# A minibinder against Drosophila persimilis GL18547

The target is GL18547 from Drosophila persimilis, or possibly one domain of that protein.

Target sequence: MDKLHAITKSRPQELYVHLEDFDGRTRYAKYNEIIIESENDSYRMSRLGSFSGDAGDSMHKCRNQKFTTYDRDNDSWKKGNCATERRGPWWHQSCGDSNLFGLYVRGTVSGMKWNGVTWDSYRNDYSNKIIQMMVRPI

Starting minibinder, 63 residues: LFLQIYLDDDGDLDYRLGEPEEELEGFISIKEDENDNLIVVESESEVKKVFEIQKKINKKRLQ

The two are predicted to dock like this:
Amino acid sequence: MDKLHAITKSRPQELYVHLEDFDGRTRYAKYNEIIIESENDSYRMSRLGSFSGDAGDSMHKCRNQKFTTYDRDNDSWKKGNCATERRGPWWHQSCGDSNLFGLYVRGTVSGMKWNGVTWDSYRNDYSNKIIQMMVRPI
Amino acid sequence: LFLQIYLDDDGDLDYRLGEPEEELEGFISIKEDENDNLIVVESESEVKKVFEIQKKINKKRLQ
């Protein structure tokens, strides 16, 4: 996280998310800026710029959210921890529409609702085969 | 680097280095480390280490 913070603070970065499902379909989401704050601000996503792409916008709820993990509950869900509920660290709200570091499971699995590698604007509660989160200087 | 981690047809976790189109040159991939932090993958020498960490994480979370 500290290196991501340093990279996004030193120079504007664009965010690209590549998706591939188990049917061989590929989609993408692009945000024209991303800024992640320091550990002192719990790696808050203070900036997520304009969306484009054919995957839909599943990160709109991540704006201004702090980074939540199994042992660091920084989400907006007062009754629990989204990272333990969704089985993945993320900029959870309460909780949200994406979970790129969730379980590697195939598609939709009973008893694992939203626990997979998901991007709900593309396919709700569907764990994709490949999701790549990537950054590049503008 | 385009480090792609995926389930294979047998249900096992595997990896490959993707070959990005020209428009995607210069992008670096973000993956997890063992401490629930995110890291960047900058070189091929890191790939096997990152993959082995991901296998361990996924196995632990499935329990």
């Amino acid at each position: 996280m500290d290196k991501l913070h340093a990279i996004t603070k030193s120079r504007p970065q664009e965010l690209y998310v590549h998706l591939e499902d188990f049917d061989g379909r590929t989609r993408y989401a692009k945000y024209n800026e991303i800024i992640i704050e320091s550990e002192n601000d719990s790696y808050r996503m203070s900036r997520l710029g304009s969306f484009s792409g054919d995957a839909g916008d599943s990160m709109h709820k991540c704006r201004n959210q702090k980074f939540t993990t199994y042992d660091r509950d920084n989400d907006s869900w007062k009754k629990g921890n989204c990272a333990t509920e969704r089985r993945g660290p993320w900029w959870h709200q309460s909780c949200g529409d994406s979970n790129l570091f969730g379980l590697y499971v195939r598609g939709t699995v009973s008893g694992m609702k939203w626990n997979g590698v998901t991007w709900d604007s593309y396919r709700n509660d569907y764990s994709n085969k490949i999701i790549q989160m990537m950054v590049r200087p503008i | 680097l385009f480090l792609q981690i995926y389930l294979d047809d047998d249900g096992d976790l595997d990896y490959r280095l993707g070959e990005p189109e020209e428009e995607l040159e210069g992008f670096i991939s973000i993956k997890e480390d063992e401490n629930d932090n995110l890291i960047v993958v900058e070189s091929e020498s890191e790939v096997k280490k990152v993959f082995e960490i991901q296998k361990k994480i996924n196995k632990k979370r499935l329990q």

The site runs along the target strand from K129 to R136 and includes neighboring E14, Y16 and E20. It extends over a largely hydrophobic patch around L4, F67, P89, W91 and F101, and out to the loop carrying Y104. The binder meets this surface with four strands, a loop and a helix, and its third strand pairs backbone to backbone with target M133 and V135.

All structures and changes in binding here are computed predictions, not measurements. Each mutant is made from the best design so far, called the working design, and compared with it.

## Around target M134 and the flanks of the site

The first mutant is F27→V. In the binder's loop, F27 lies against target E14, Y16, M134, V135 and R136. Predicted affinity is lower, and F27 stays. Valine reaches only M134 and R136, and the hydrogen bonds from binder Q4 to target Q132 and from binder E25 to target R136 disappear. Binder L24 picks up a contact with M134, but this apparently cannot replace the broad surface of the ring.

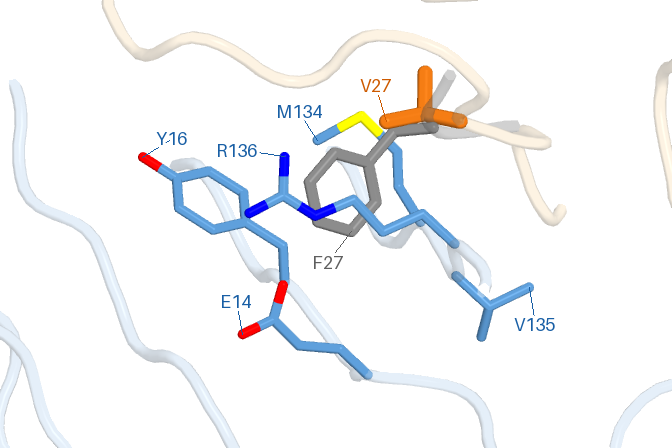
Binder F27→V beside target E14, Y16, M134, V135 and R136, with the old side chain gray, the new one orange and target residues blue. Here and below, any dashes link polar atoms that lie close in one sampled model; the description keeps to bonds found in a majority of the models.

S29→Q and N37→K come together. S29, on the binder's third strand, only grazes target Q132, M133 and M134, while N37, on the fourth, touches target M1 and hydrogen bonds to R72. The pair ranks better and becomes the working design. Q29 rests on M134, and K37 keeps the M1 contact without the bond to R72. The longer glutamine may cover the methionine more fully, but the gain cannot be assigned to either substitution alone.

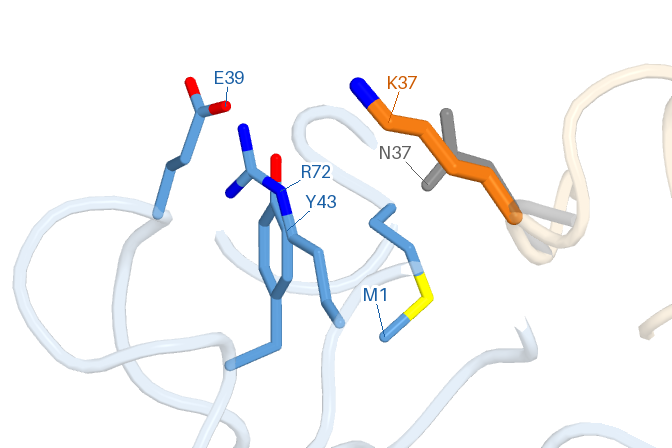
Binder N37→K with target M1, E39, Y43 and R72.

The next mutant combines Q29→R with R61→F. Binder Q29 sits on target M134, and R61, in the helix, touches target L103 and makes hydrogen bonds with R87 and the backbone of F101. The predicted loss is large, and neither substitution is kept. No reliable bound arrangement emerges. Phenylalanine lacks arginine's side-chain hydrogen bond donors, and a charge may suit M134 poorly, so either change could be responsible.

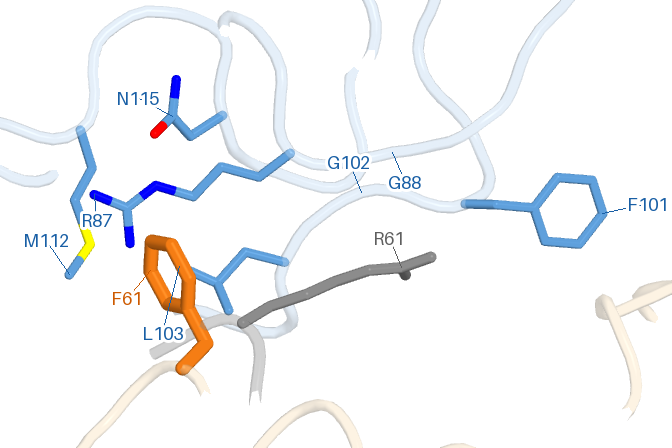
Binder R61→F, laid onto the working design's pose, near target R87, F101 and L103.

F27→D puts a short acid in place of the ring that spans target Y16, M134 and their neighbors. This mutant ranks far worse, and its position on the target is uncertain. Aspartate probably sacrifices even the hydrophobic contact that valine retains, while bringing negative charge near target E14.

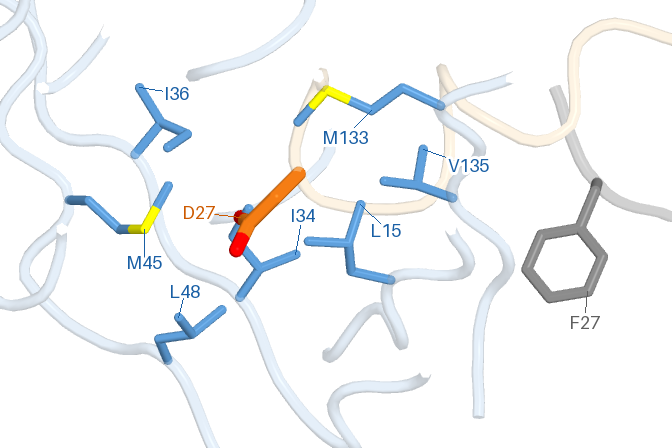
Binder F27→D, overlaid on the working design's pose, with target residues including L15, I34, M133 and V135.

## Polar side chains near target Q132 and Y104, and the binder's loop

Q4→E changes an amide to an acid on the binder's first strand, where Q4 lies against target I130 and Q132 and hydrogen bonds to the latter. Predicted affinity is much lower. E4 still touches I130 but loses Q132 altogether. Since the two side chains are nearly the same shape, the likely cause is the missing hydrogen bond donor or the cost of partly burying a charge.

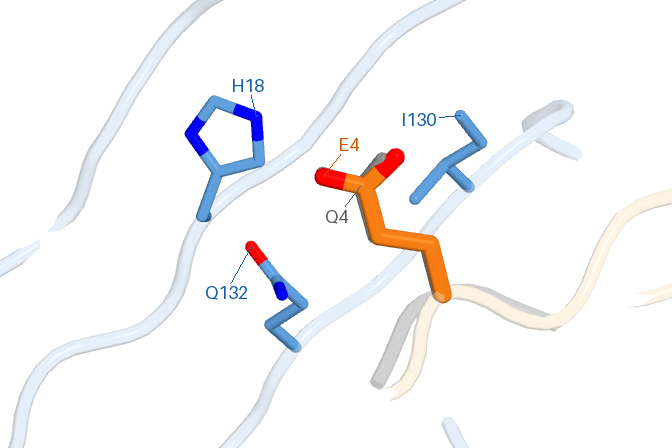
Binder Q4→E with target H18, I130 and Q132.

Q54→E makes the same chemical exchange in the binder's helix, at a residue that leans on target Y104. The result is a large predicted loss, with no dependable model of the complex. A carboxylate may be harder to accommodate beside the aromatic ring than a neutral amide.

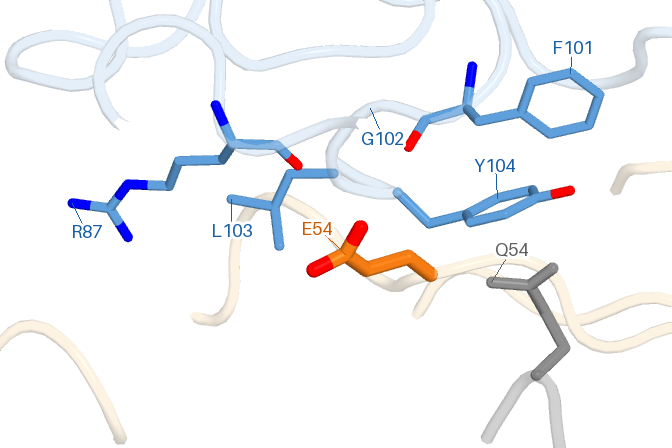
Binder Q54→E, placed on the working design's pose, near target F101, L103 and Y104.

Back in the binder's loop, E25→V replaces a residue whose backbone hydrogen bonds to target R136. It ranks far worse and cannot be placed on the target with confidence. A backbone contact does not explain such dependence on the side chain. One possibility is that valine, which branches close to the main chain, disfavors the shape of this loop.

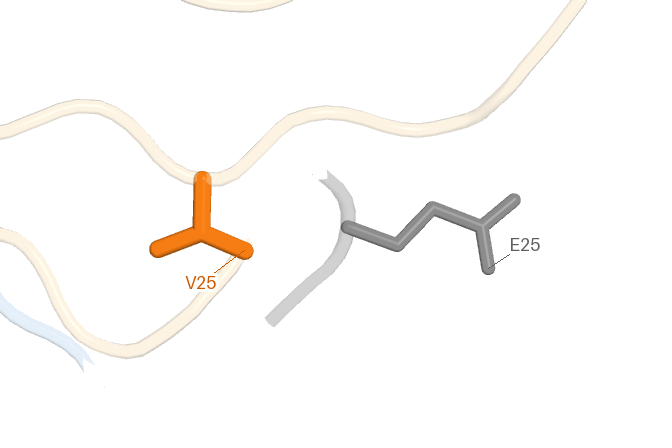
Binder E25→V on the working design's pose, with no target residue close enough to be drawn.

F27→H puts a different aromatic ring where phenylalanine covers target E14, Y16 and M134 through R136. Predicted affinity is far lower, and the binding geometry is unresolved. Histidine is smaller and more polar. Since valine costs less than either histidine or aspartate, though in the starting background, hydrophobic character seems to matter most here, with size adding to it.

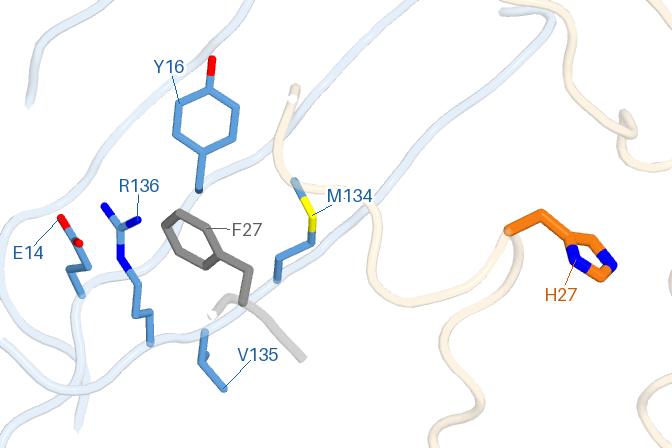
Binder F27→H, superimposed on the working design's pose, with target E14, Y16, M134, V135 and R136.

## Contacts at target F101, Y104 and R136

E32→R reverses a charge on the binder's third strand, where E32 touches target F101. A large predicted loss follows. R32 contacts both P89 and F101 and hydrogen bonds to the F101 backbone, while binder L62 loses target L103. The added contacts apparently do not pay for placing a long, positive side chain on a hydrophobic patch near target R87.

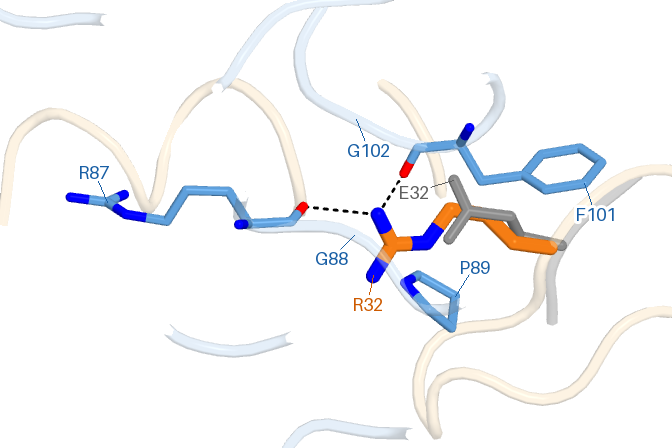
Binder E32→R with target R87, G88, P89, F101 and G102.

N58→Q lengthens a side chain in the binder's helix by one methylene. N58 rests against target Y104 and hydrogen bonds to its backbone. This brings a predicted gain, and Q58 joins Q29 and K37 in the working design. Glutamine keeps both interactions. Elsewhere, binder E32 gains target P89, while binder L7 and Q54 lose target F22 and Y104, respectively. The longer amide may reach its partner with less strain, though the contacts alone do not settle the reason.

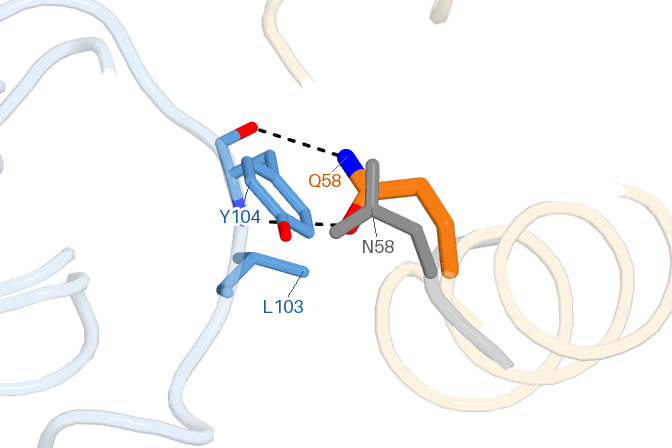
Binder N58→Q beside target L103 and Y104.

E25→K swaps an acid for a base at the loop position whose backbone bonds to target R136. The mutant ranks worse, so E25 stays. The backbone bond survives, leaving no change in contacts to explain the result. Glutamate may offer a longer-range attraction to R136. Charge alone cannot account for neutral valine's larger loss, so the loop may also prefer a flexible side chain with no branch near the backbone.

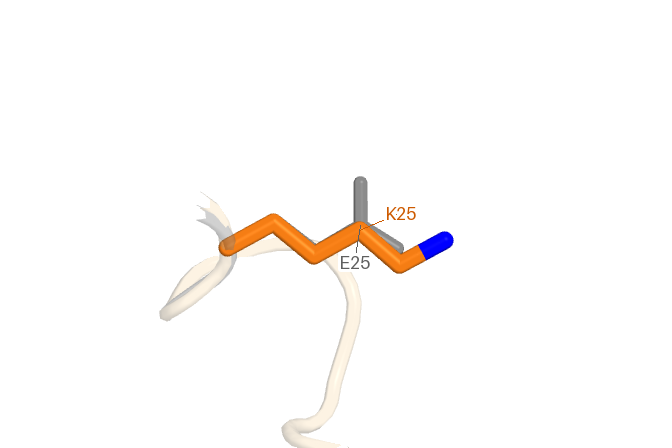
Binder E25→K, with no target residue within drawing distance.

## Along the target's sheet and across the hydrophobic patch

I28→V and L38→M alter two binder strands at once. I28 touches target V135 and pairs with its backbone, while L38 does the same with target M1 and also nestles against F67, W91 and F101. Predicted affinity is much lower. All of these contacts persist, and M38 even adds target W90, so they do not explain the loss. Valine may fill its space less well, or flexible methionine may fit less snugly than leucine, but the effects cannot be separated.

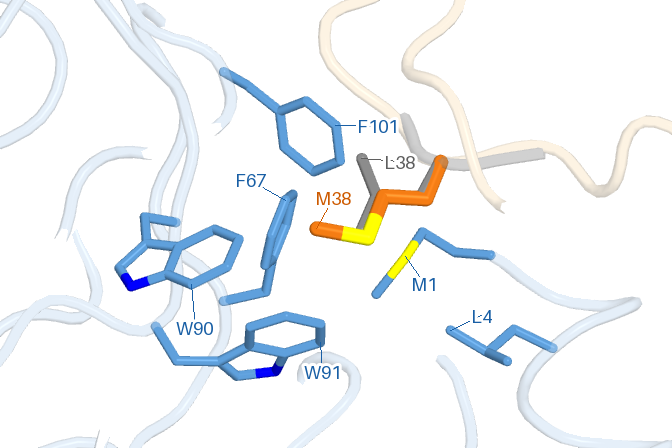
Binder L38→M among target M1, L4, F67, W90, W91 and F101.

R16→H falls on the binder's second strand, where arginine forms a salt bridge with target E20. This one ranks far worse. H16 makes no consistent contact with the target. The working design's contact between binder Q29 and target Q132 also disappears, as does the salt bridge from binder K37 to target E39. Histidine is shorter and mostly uncharged, which probably makes it a poor partner for E20.

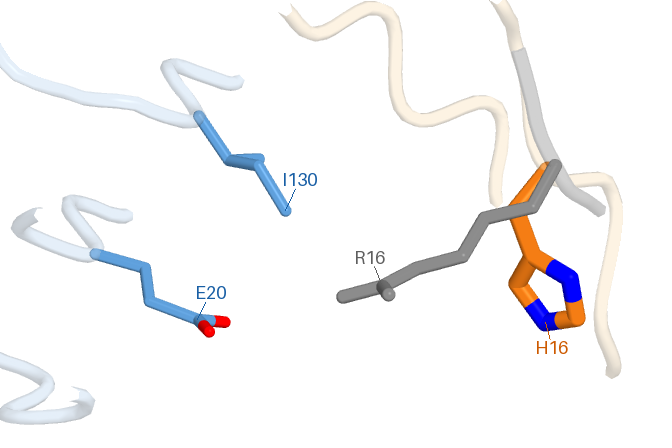
Binder R16→H with target E20 and I130.

Another mutant pairs Q4→I with V40→W. Binder Q4 contacts target I130 and hydrogen bonds to Q132, and V40, on the fourth strand, sits against K3 and I7 of a target helix. The predicted loss is large, and no trustworthy complex is obtained. Isoleucine cannot make the amide's hydrogen bond, and tryptophan may crowd the helix. Either or both could contribute.

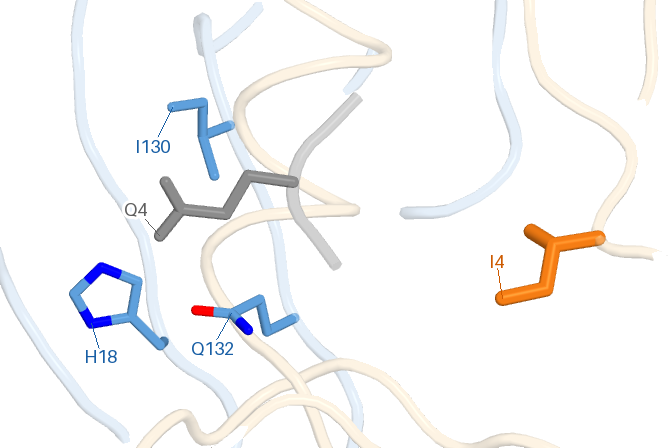
Binder Q4→I, mapped onto the working design's pose, with target H18, I130 and Q132.

G26→A adds a methyl group to a binder loop residue that only brushes target V135 and R136. Predicted affinity is far lower, with no clear placement of the binder. Glycine can adopt backbone angles that are costly for other residues, so its role may be to let the loop turn and present F27.

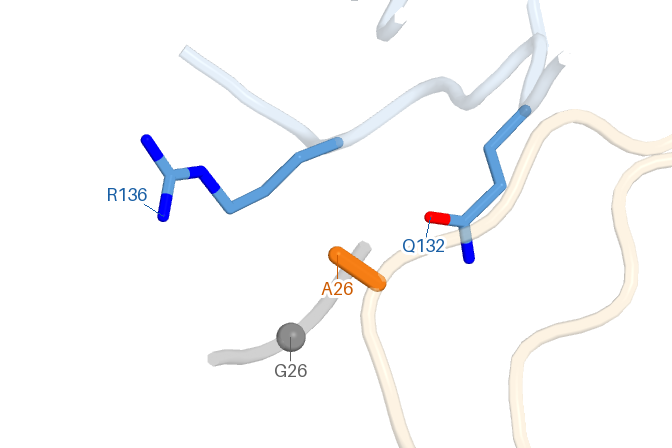
Binder G26→A, set on the working design's pose, near target Q132 and R136.

E32→V puts a small hydrophobic side chain on the binder's third strand, where glutamate now touches target P89 and F101. The mutant ranks better, and V32 is carried forward. Valine keeps those contacts and adds target F67. Nearby, binder D36 gains a hydrogen bond to the backbone of target Y70, binder K37 settles against target E39, and binder L38 trades target M1 for L4. Valine suits a strand, and it probably matches this nonpolar patch better than either glutamate or arginine.

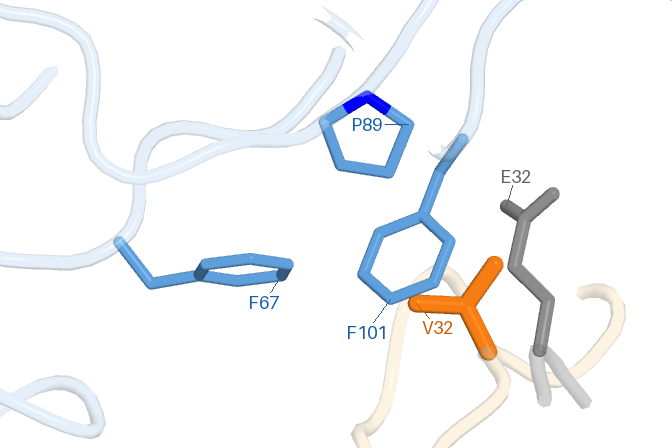
Binder E32→V with target F67, P89 and F101.

## The whole interface

The best design overall carries S29→Q, E32→V, N37→K and N58→Q. It ranks far better than the starting design, and its interface is predicted with confidence.

Final sequence: LFLQIYLDDDGDLDYRLGEPEEELEGFIQIKVDENDKLIVVESESEVKKVFEIQKKIQKKRLQ

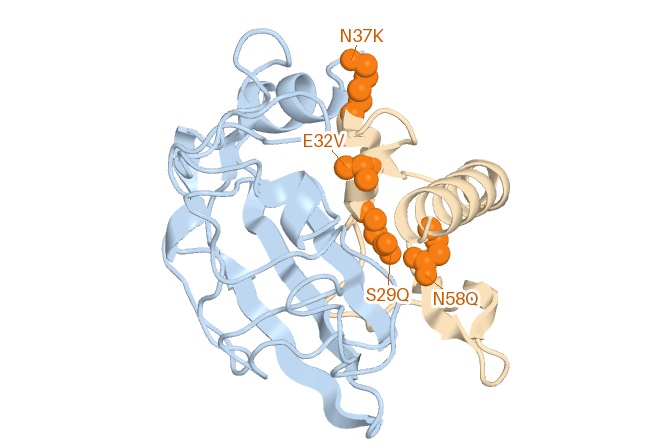
The final complex, with the target pale blue, the binder pale orange and the side chains that differ from the start as orange spheres.

The predictions favor a binder that pairs its backbone with target M133 and V135 through I30 and I28, with hydrophobic side chains on either side. At one end, position 27 does best with a large nonpolar ring over target Y16 and M134. At the other, compact V32 meets target F67, P89 and F101, alongside binder L38.

The favored polar contacts are neutral amides, with glutamine at binder position 4 for target Q132 and at 58 for target Y104. Binder Q29 and K37, facing target M134 and E39, are supported only as a pair. The predictions also favor keeping binder E25 and G26, probably in part for loop shape, along with R16 and Q54, although those two make no steady target contact in the final model.

The changes to avoid in the binder are a small or polar residue at 27, an acid at 4 or 54, arginine at 32, histidine at 16, valine or lysine at 25, and alanine at 26. Binder I28, L38, V40 and R61 are changed only in double mutants that rank far worse, so keeping them is the cautious choice. Across this site, predicted affinity appears to depend more on matching each side chain to the local chemistry than on adding contacts.